The target is a STAS/SEC14 domain-containing protein from Hymenobacter. The site on it combines strands with neighboring loops and helices, offering both hydrophobic and acidic side chains.

Target sequence: MLLNSLSFRTGGQCTLSLEQTDGWLRAVWSGYITSDDAMSGAMDYLAQVGPFHTLYLLNDNTNLRGPWFDSIEWLDRVWLPQAVQLGLRYIAHVVQADTHSDILTLTCSVPITNVLELQLFDDVASAQEWLRACQRPINPLARLSQAVRKP

Starting minibinder, 91 residues: SEPEEKVEDVEEALEEVDENADAEPEEILALLRRALIAIFRAIKVVMFYLDAADEGDEEKIEELEKMLRKLRKYRRRVFRLRPEVSARMRQ

The two are predicted to dock like this:
């Protein structure tokens, strides 16, 4: 289900969809994306996702070009806590194919915490496989502990 | 050469991961983070030399493209391993 589509002045695009069968949100980025564009798409996520209580995000940068990295500190310090407050727990990030893969230098500092896990992938199929694995209970006792800790 | 040195840095970092396969998950994740940083620095360097290479120097271009393919294989290995190590922390 398409939730929104953004077209930026530079020709870049971001679409946000609810993948109802899979149970995750999918953000697909394409074209030249600046830091301002990345921030705008991230803010759109916050505006759209509240009713869905979705724990999972597939962020697909496969066709993304350009250096959006100036927004990373803002994403980590401002956006991410709000997304977590709205229910986000798992992010599968599919890396962009161009020479601007420097995002990993900065996003590799994003911690795997008790609240949020971000993992990196070369392709959508691997990202989806990981998200499905996260949706499956690992241990019945761990599942009970997790239910008690949920806000 | 600079590209070769960066590829060697990656291989050294991955060897350290392999040597510490029995370490605590937090330690392995720290080593994997260092390997990823090395990989992306190496890819950036190799791409810079590819962009600067003379189009007629086919042997140099082939060598650099081979390094890039190797670096992408190393990246894929880390991408597969990191979630597996993280899952051990959730148990």
């Amino acid at each position: 289900m398409l939730l929104n589509s953004l077209s930026f002045r530079t020709g870049g695009q971001c679409t946000l969809s609810l993948e109802q069968t899979d149970g995750w949100l999918r953000a697909v980025w394409s074209g030249y994306i600046t830091s301002d564009d990345a921030m705008s798409g991230a803010m759109d996520y916050l505006a759209q996702v509240g009713p869905f209580h979705t724990l999972y995000l597939l962020n697909d940068n496969t066709n993304l070009r350009g250096p959006w990295f100036d927004s990373i500190e803002w994403l980590d310090r401002v956006w991410l806590p709000q997304a977590v407050q709205l229910g986000l727990r798992y992010i599968a990030h599919v890396v962009q194919a161009d020479t601007h893969s420097d995002i990993l230098t900065l996003t590799c500092s994003v911690p795997i915490t008790n609240v949020l896990e971000l993992q990196l992938f070369d392709d959508v199929a691997s990202a989806q496989e990981w998200l499905r694995a996260c949706q499956r209970p690992i241990n019945p006792l761990a599942r009970l502990s997790q239910a008690v800790r949920k806000p | 050469s600079e590209p070769e040195e960066k590829v060697e840095d990656v291989e050294e970092a991955l060897e350290e991961v392999d040597e510490n396969a029995d370490a605590e998950p937090e330690e392995i994740l720290a080593l994997l983070r260092r390997a990823l940083i090395a990989i992306f620095r190496a890819i950036k360097v190799v791409m810079f030399y590819l962009d600067a290479a003379d189009e007629g120097d086919e042997e140099k271009i082939e060598e650099l493209e081979k390094m890039l393919r190797k670096l992408r294989k190393y990246r894929r290995r880390v991408f597969r391993l990191r979630p597996e190590v993280s899952a051990r922390m959730r148990q």

The binder meets this site with its second and third helices. Its structures and the binding effects described here, however plausible, are computed rather than measured. Each variant mutates the parent sequence, meaning the best binder so far, and is compared with it.

What does R76F+F79M do in helix 3?

Prediction: Predicted affinity falls sharply, so the parent sequence stays. Binder Arg76 only grazes target Asp122, and phenylalanine there finds no steady partner. Met79 keeps Phe79's contacts with target Val95, Leu120 and Phe121 but loses Asp122, while binder Arg82 leaves target Ile112. A flexible chain may fill this patch less well than a ring, though either mutation could be responsible.

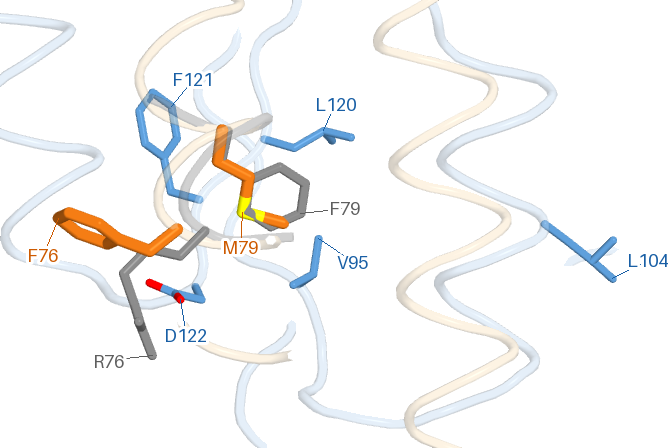
R76F+F79M, with old side chains gray, new ones orange and target residues, including Val95, Phe121 and Asp122, blue. Each close-up shows one of several predicted models, with close polar atoms joined by dashes; the text goes by what most predictions agree on, which may be fewer bonds.

How does the conservative pair L29I+F79Y fare?

Prediction: Predicted binding is much weaker. In helix 2, Ile29 loses the hold leucine has on target Ile112. Tyr79 touches the same target residues as phenylalanine, but the binder shifts. Altered branching at 29 or a hydroxyl in a hydrophobic patch could explain the loss.

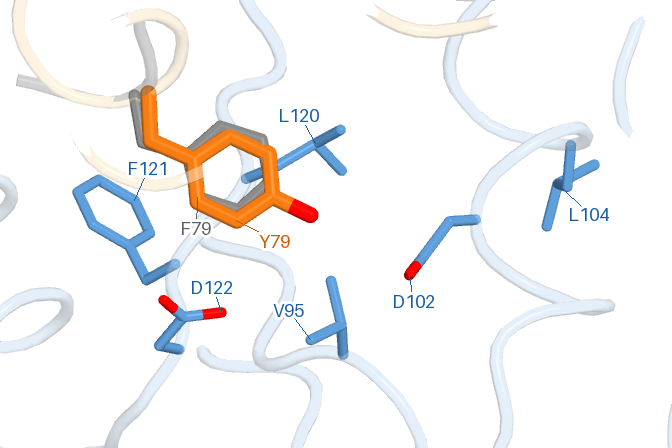
F79Y beside target Val95, Leu120, Phe121 and Asp122.

What happens with F40Y+P83V?

Prediction: The pair is predicted to be tolerated, with about the same binding, and is not kept. The binder repositions, and Tyr40 in helix 2 reaches target Ile103 and Leu104 as well as Ser101. In helix 3, Val83 rests against target Gln119, Phe121 and Trp130, as proline does. Extra contacts need not bring a gain.

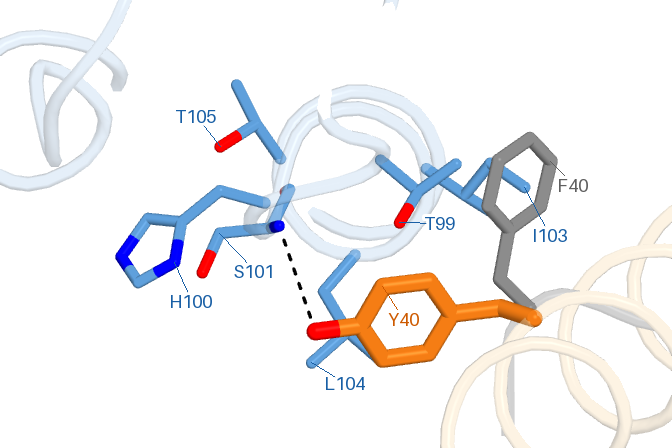
F40Y near target Ser101, Ile103 and Leu104.

What comes of replacing two helix 3 arginines, in R75N+R90A?

Prediction: The change is predicted to be very damaging. In the parent sequence, Arg75 and Arg90 form salt bridges with target Asp122 and Glu117, respectively. Neutral replacements cannot pair charges this way, a plausible cause, although the variant cannot be placed reliably enough to inspect its contacts.

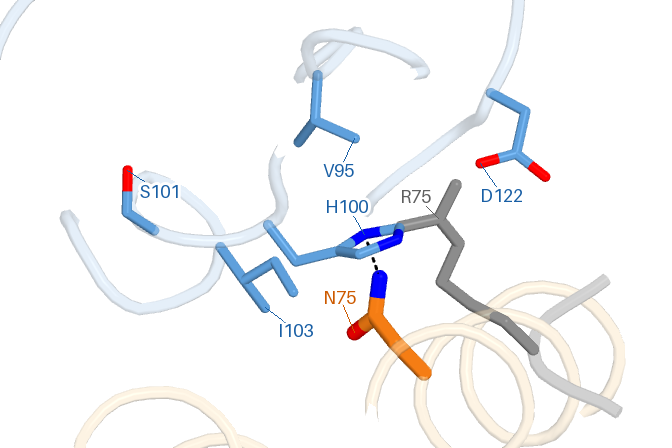
R75N with target Val95, Ser101 and Asp122.

How about R76K+S86G, on the same helix?

Prediction: Predicted affinity rises, and this becomes the parent sequence. Where arginine only brushes target Asp122, Lys76 forms salt bridges with both Asp122 and Asp123. Gly86 gives up serine's hydrogen bond to target Gln119, the binder shifts, and its Arg90 settles against target Tyr90. Better charge pairing, extra room at 86, or both may account for the gain.

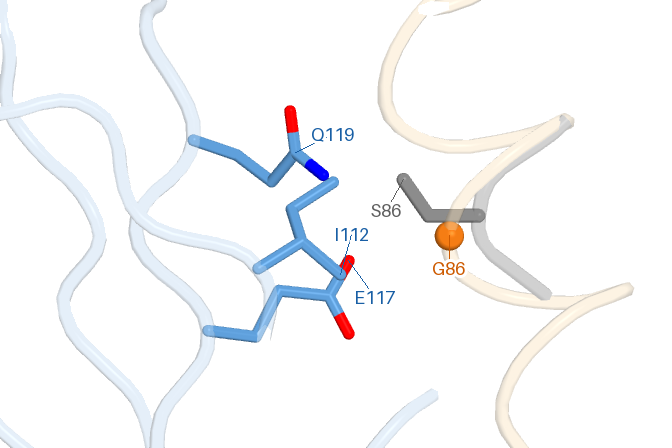
S86G facing target Ile112, Glu117 and Gln119.

Where does R82M+G86K lead?

Prediction: Predicted binding is far weaker, with no dependable bound arrangement. The parent's Arg82, in helix 3, hydrogen-bonds to target Gln119 and to the backbone of target Val110 and Leu118. Methionine's side chain cannot donate those bonds, and lysine may crowd the space glycine leaves open.

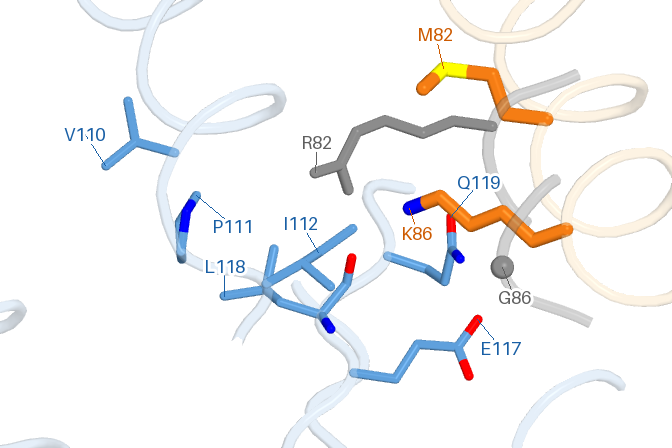
R82M+G86K alongside target Val110, Ile112, Leu118 and Gln119.

What is the effect of R33D+M89L?

Prediction: The pair is predicted to be advantageous and is carried forward. In helix 2, Asp33 trades arginine's faint contact with target Thr107 for one with Cys108. In helix 3, Leu89 touches target Ile112 more lightly than methionine does. These contacts do not explain the gain, though binder Phe40 newly meets target Leu120, which may help.

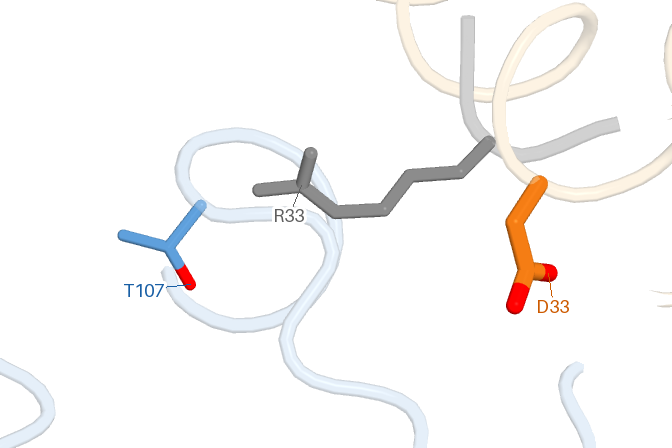
R33D near target Thr107.

How does the binder respond to R75I+G86N?

Prediction: Predicted affinity falls steeply, and the binder's position becomes uncertain. Isoleucine cannot keep Arg75's salt bridge to target Asp122. Asparagine adds bulk where Gly86 skims target Ile112, Glu117 and Gln119, so lost charge and crowding are both candidates.

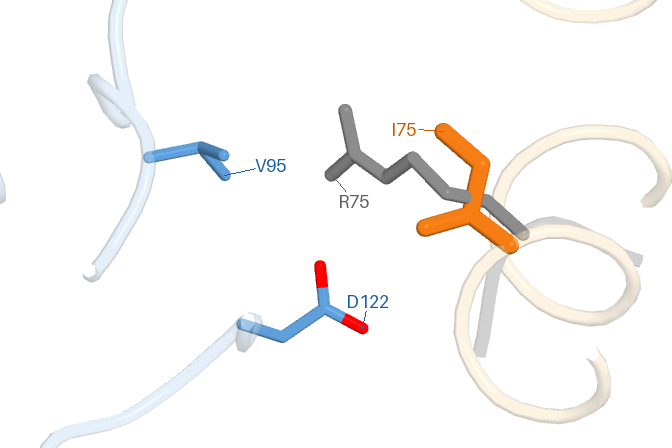
R75I, overlaid on the parent's pose, with target Val95 and Asp122.

What follows from F79M+R82E?

Prediction: This variant is predicted to be highly damaging, and no trustworthy complex emerges. It removes the ring lying against target Val95, Leu120 and Phe121, and swaps Arg82's hydrogen-bond donors for a carboxylate. Glutamate is probably a poor partner for the target's backbone carbonyls, though its share of the loss is unknown.

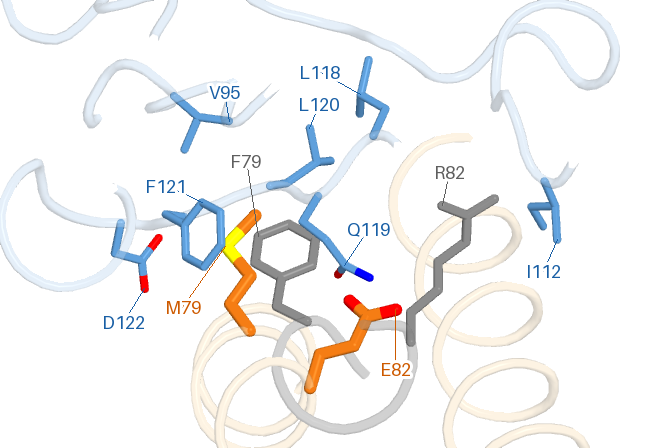
F79M+R82E among target Val95, Leu118, Gln119 and Phe121.

What does I37K+M47H change in helix 2?

Prediction: Predicted binding is stronger, and both mutations join the parent sequence. Met47 hardly reaches target Thr99, whereas His47 sits against Thr99 and Asp98 and hydrogen-bonds to the latter. Lys37 retains isoleucine's contact with target Cys108. Histidine's fit to this polar loop is an appealing explanation, but neither mutation is tested alone.

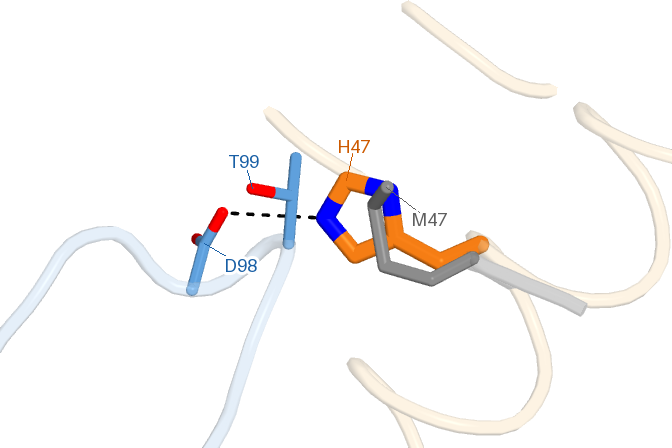
M47H beside target Asp98 and Thr99.

How do two new aromatic rings in helix 3, R72Y+P83F, play out?

Prediction: There is a large fall in predicted affinity. Tyr72 loses arginine's salt bridge to target Asp98 and finds no lasting contact. Phe83 keeps proline's neighbors and adds a backbone hydrogen bond to target Gln119. Binder Leu89 gains packing against target Ile112, but binder Lys37, Phe40 and Arg82 part from target Cys108, Leu120 and Ile112, respectively, suggesting a disturbance across both helices.

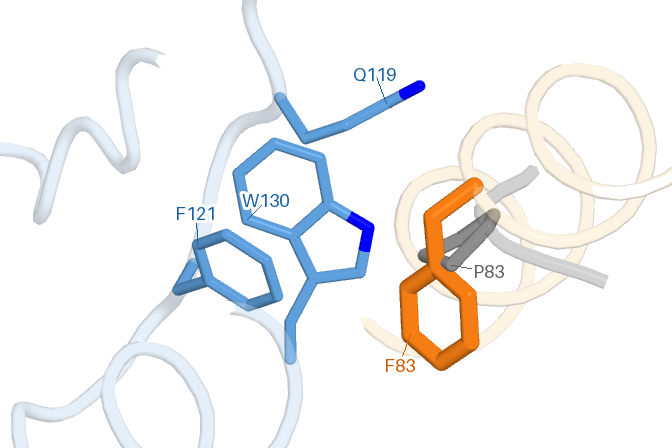
P83F with target Gln119, Phe121 and Trp130.

What about K37F+R90L?

Prediction: Predicted binding is weaker. Phe37 gives up lysine's contact with target Cys108 and only brushes Leu106. Leu90 loses both the salt bridge to target Glu117 and the packing against target Tyr90. Added hydrophobicity seems to offer little when the new side chains scarcely reach the surface.

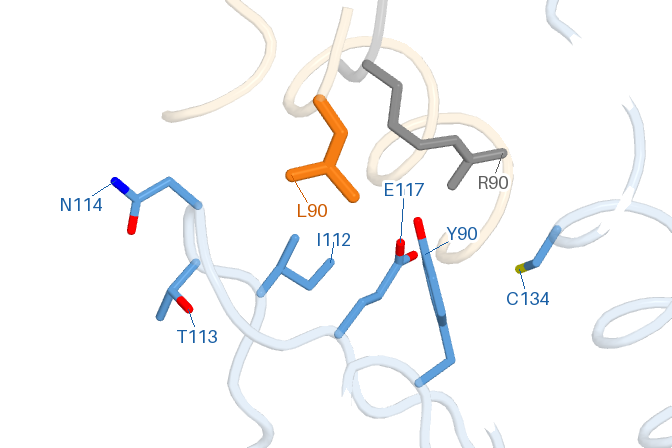
R90L near target Tyr90, Ile112 and Glu117.

How does K76Y+R90M compare?

Prediction: The pair is predicted to be severely damaging, leaving the bound geometry unresolved. The parent's Lys76 and Arg90 pair with target Asp122 and Glu117. Tyrosine and methionine supply bulk without charge, so losing these salt bridges is a likely cause.

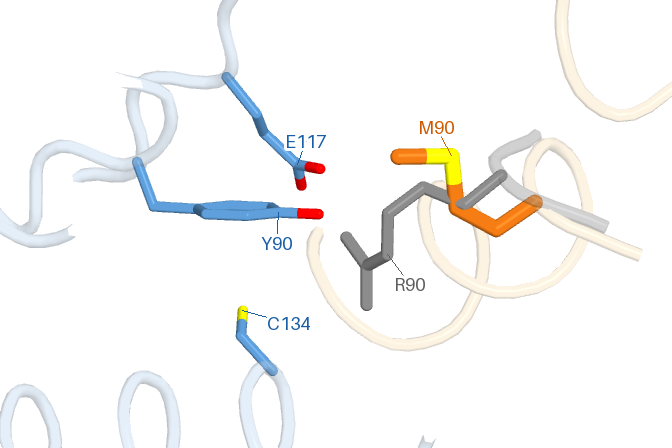
R90M, superimposed on the parent's pose, with target Tyr90, Glu117 and Cys134.

What results from L68H+R82D?

Prediction: Predicted affinity falls a long way, and the binder has no reliable placement. Leu68, in helix 3, makes only glancing contact with target Asp98, while Arg82 both hydrogen-bonds to the target and lies along its Val110, Ile112 and Gln119. The short, negative aspartate is therefore the likelier culprit.

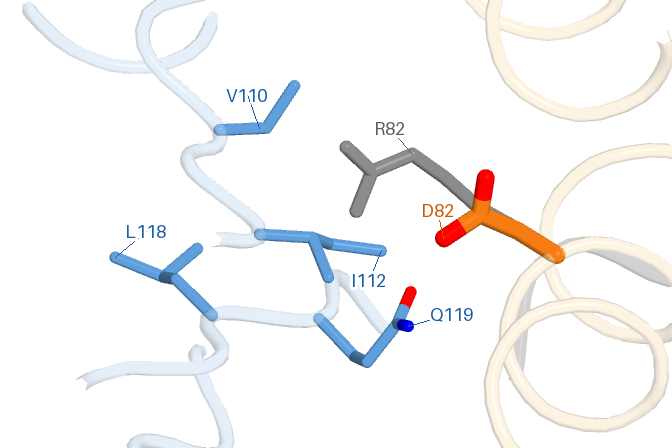
R82D, laid over the parent's pose, with target Val110, Ile112, Leu118 and Gln119.

What do two threonines, F40T+K76T, bring?

Prediction: Much weaker binding is predicted, without a credible docked structure. In the parent sequence, Phe40 covers target Thr105 and Leu120, and Lys76 pairs with target Asp122. Threonine is probably too small for the first role and lacks the charge for the second.

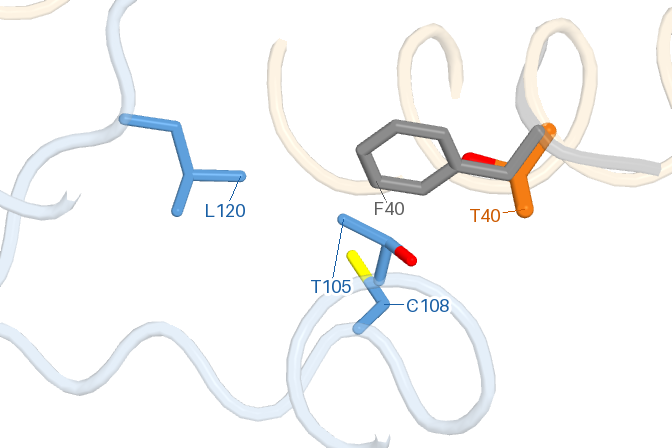
F40T, set onto the parent's pose, with target Thr105, Cys108 and Leu120.

The best design overall carries R33D+I37K+M47H+R76K+S86G+M89L. Its predicted binding is far stronger than the starting design's, and its interface is modelled with confidence.

Final sequence: SEPEEKVEDVEEALEEVDENADAEPEEILALLDRALKAIFRAIKVVHFYLDAADEGDEEKIEELEKMLRKLRKYRKRVFRLRPEVGARLRQ

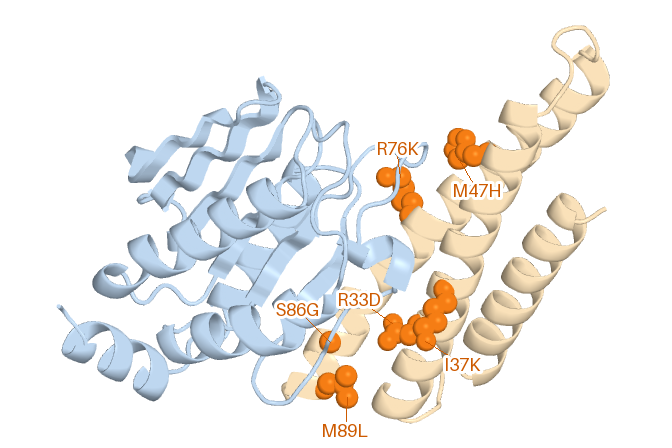
The final complex, with the target pale blue, the binder pale orange and side chains that differ from the start as orange spheres.

So what does this target want? Because every mutation comes paired with another, preferences at single positions remain inferences. At the center of binder helix 3, the predictions favor phenylalanine at 79 against target Val95, Leu120 and Phe121, and arginine at 82 to hydrogen-bond with the target's backbone and Gln119. They also favor compact neighbors: proline or valine at 83, and glycine at 86.

Around that center, they favor positive side chains facing the target's acids, with binder Arg72, Lys76 and Arg90 meeting target Asp98, Asp122 and Glu117, respectively. Binder Arg75 also seems worth keeping, although its salt bridge is not seen in the final model. On helix 2, they favor an aromatic ring at 40, near target Thr105 and Leu120, and a hydrogen-bonding histidine at 47, beside target Asp98.

The predictions argue against neutralizing the salt-bridging residues, making 82 acidic or nonpolar, replacing Phe79 even with a similar side chain, and putting bulky residues at 83 or 86.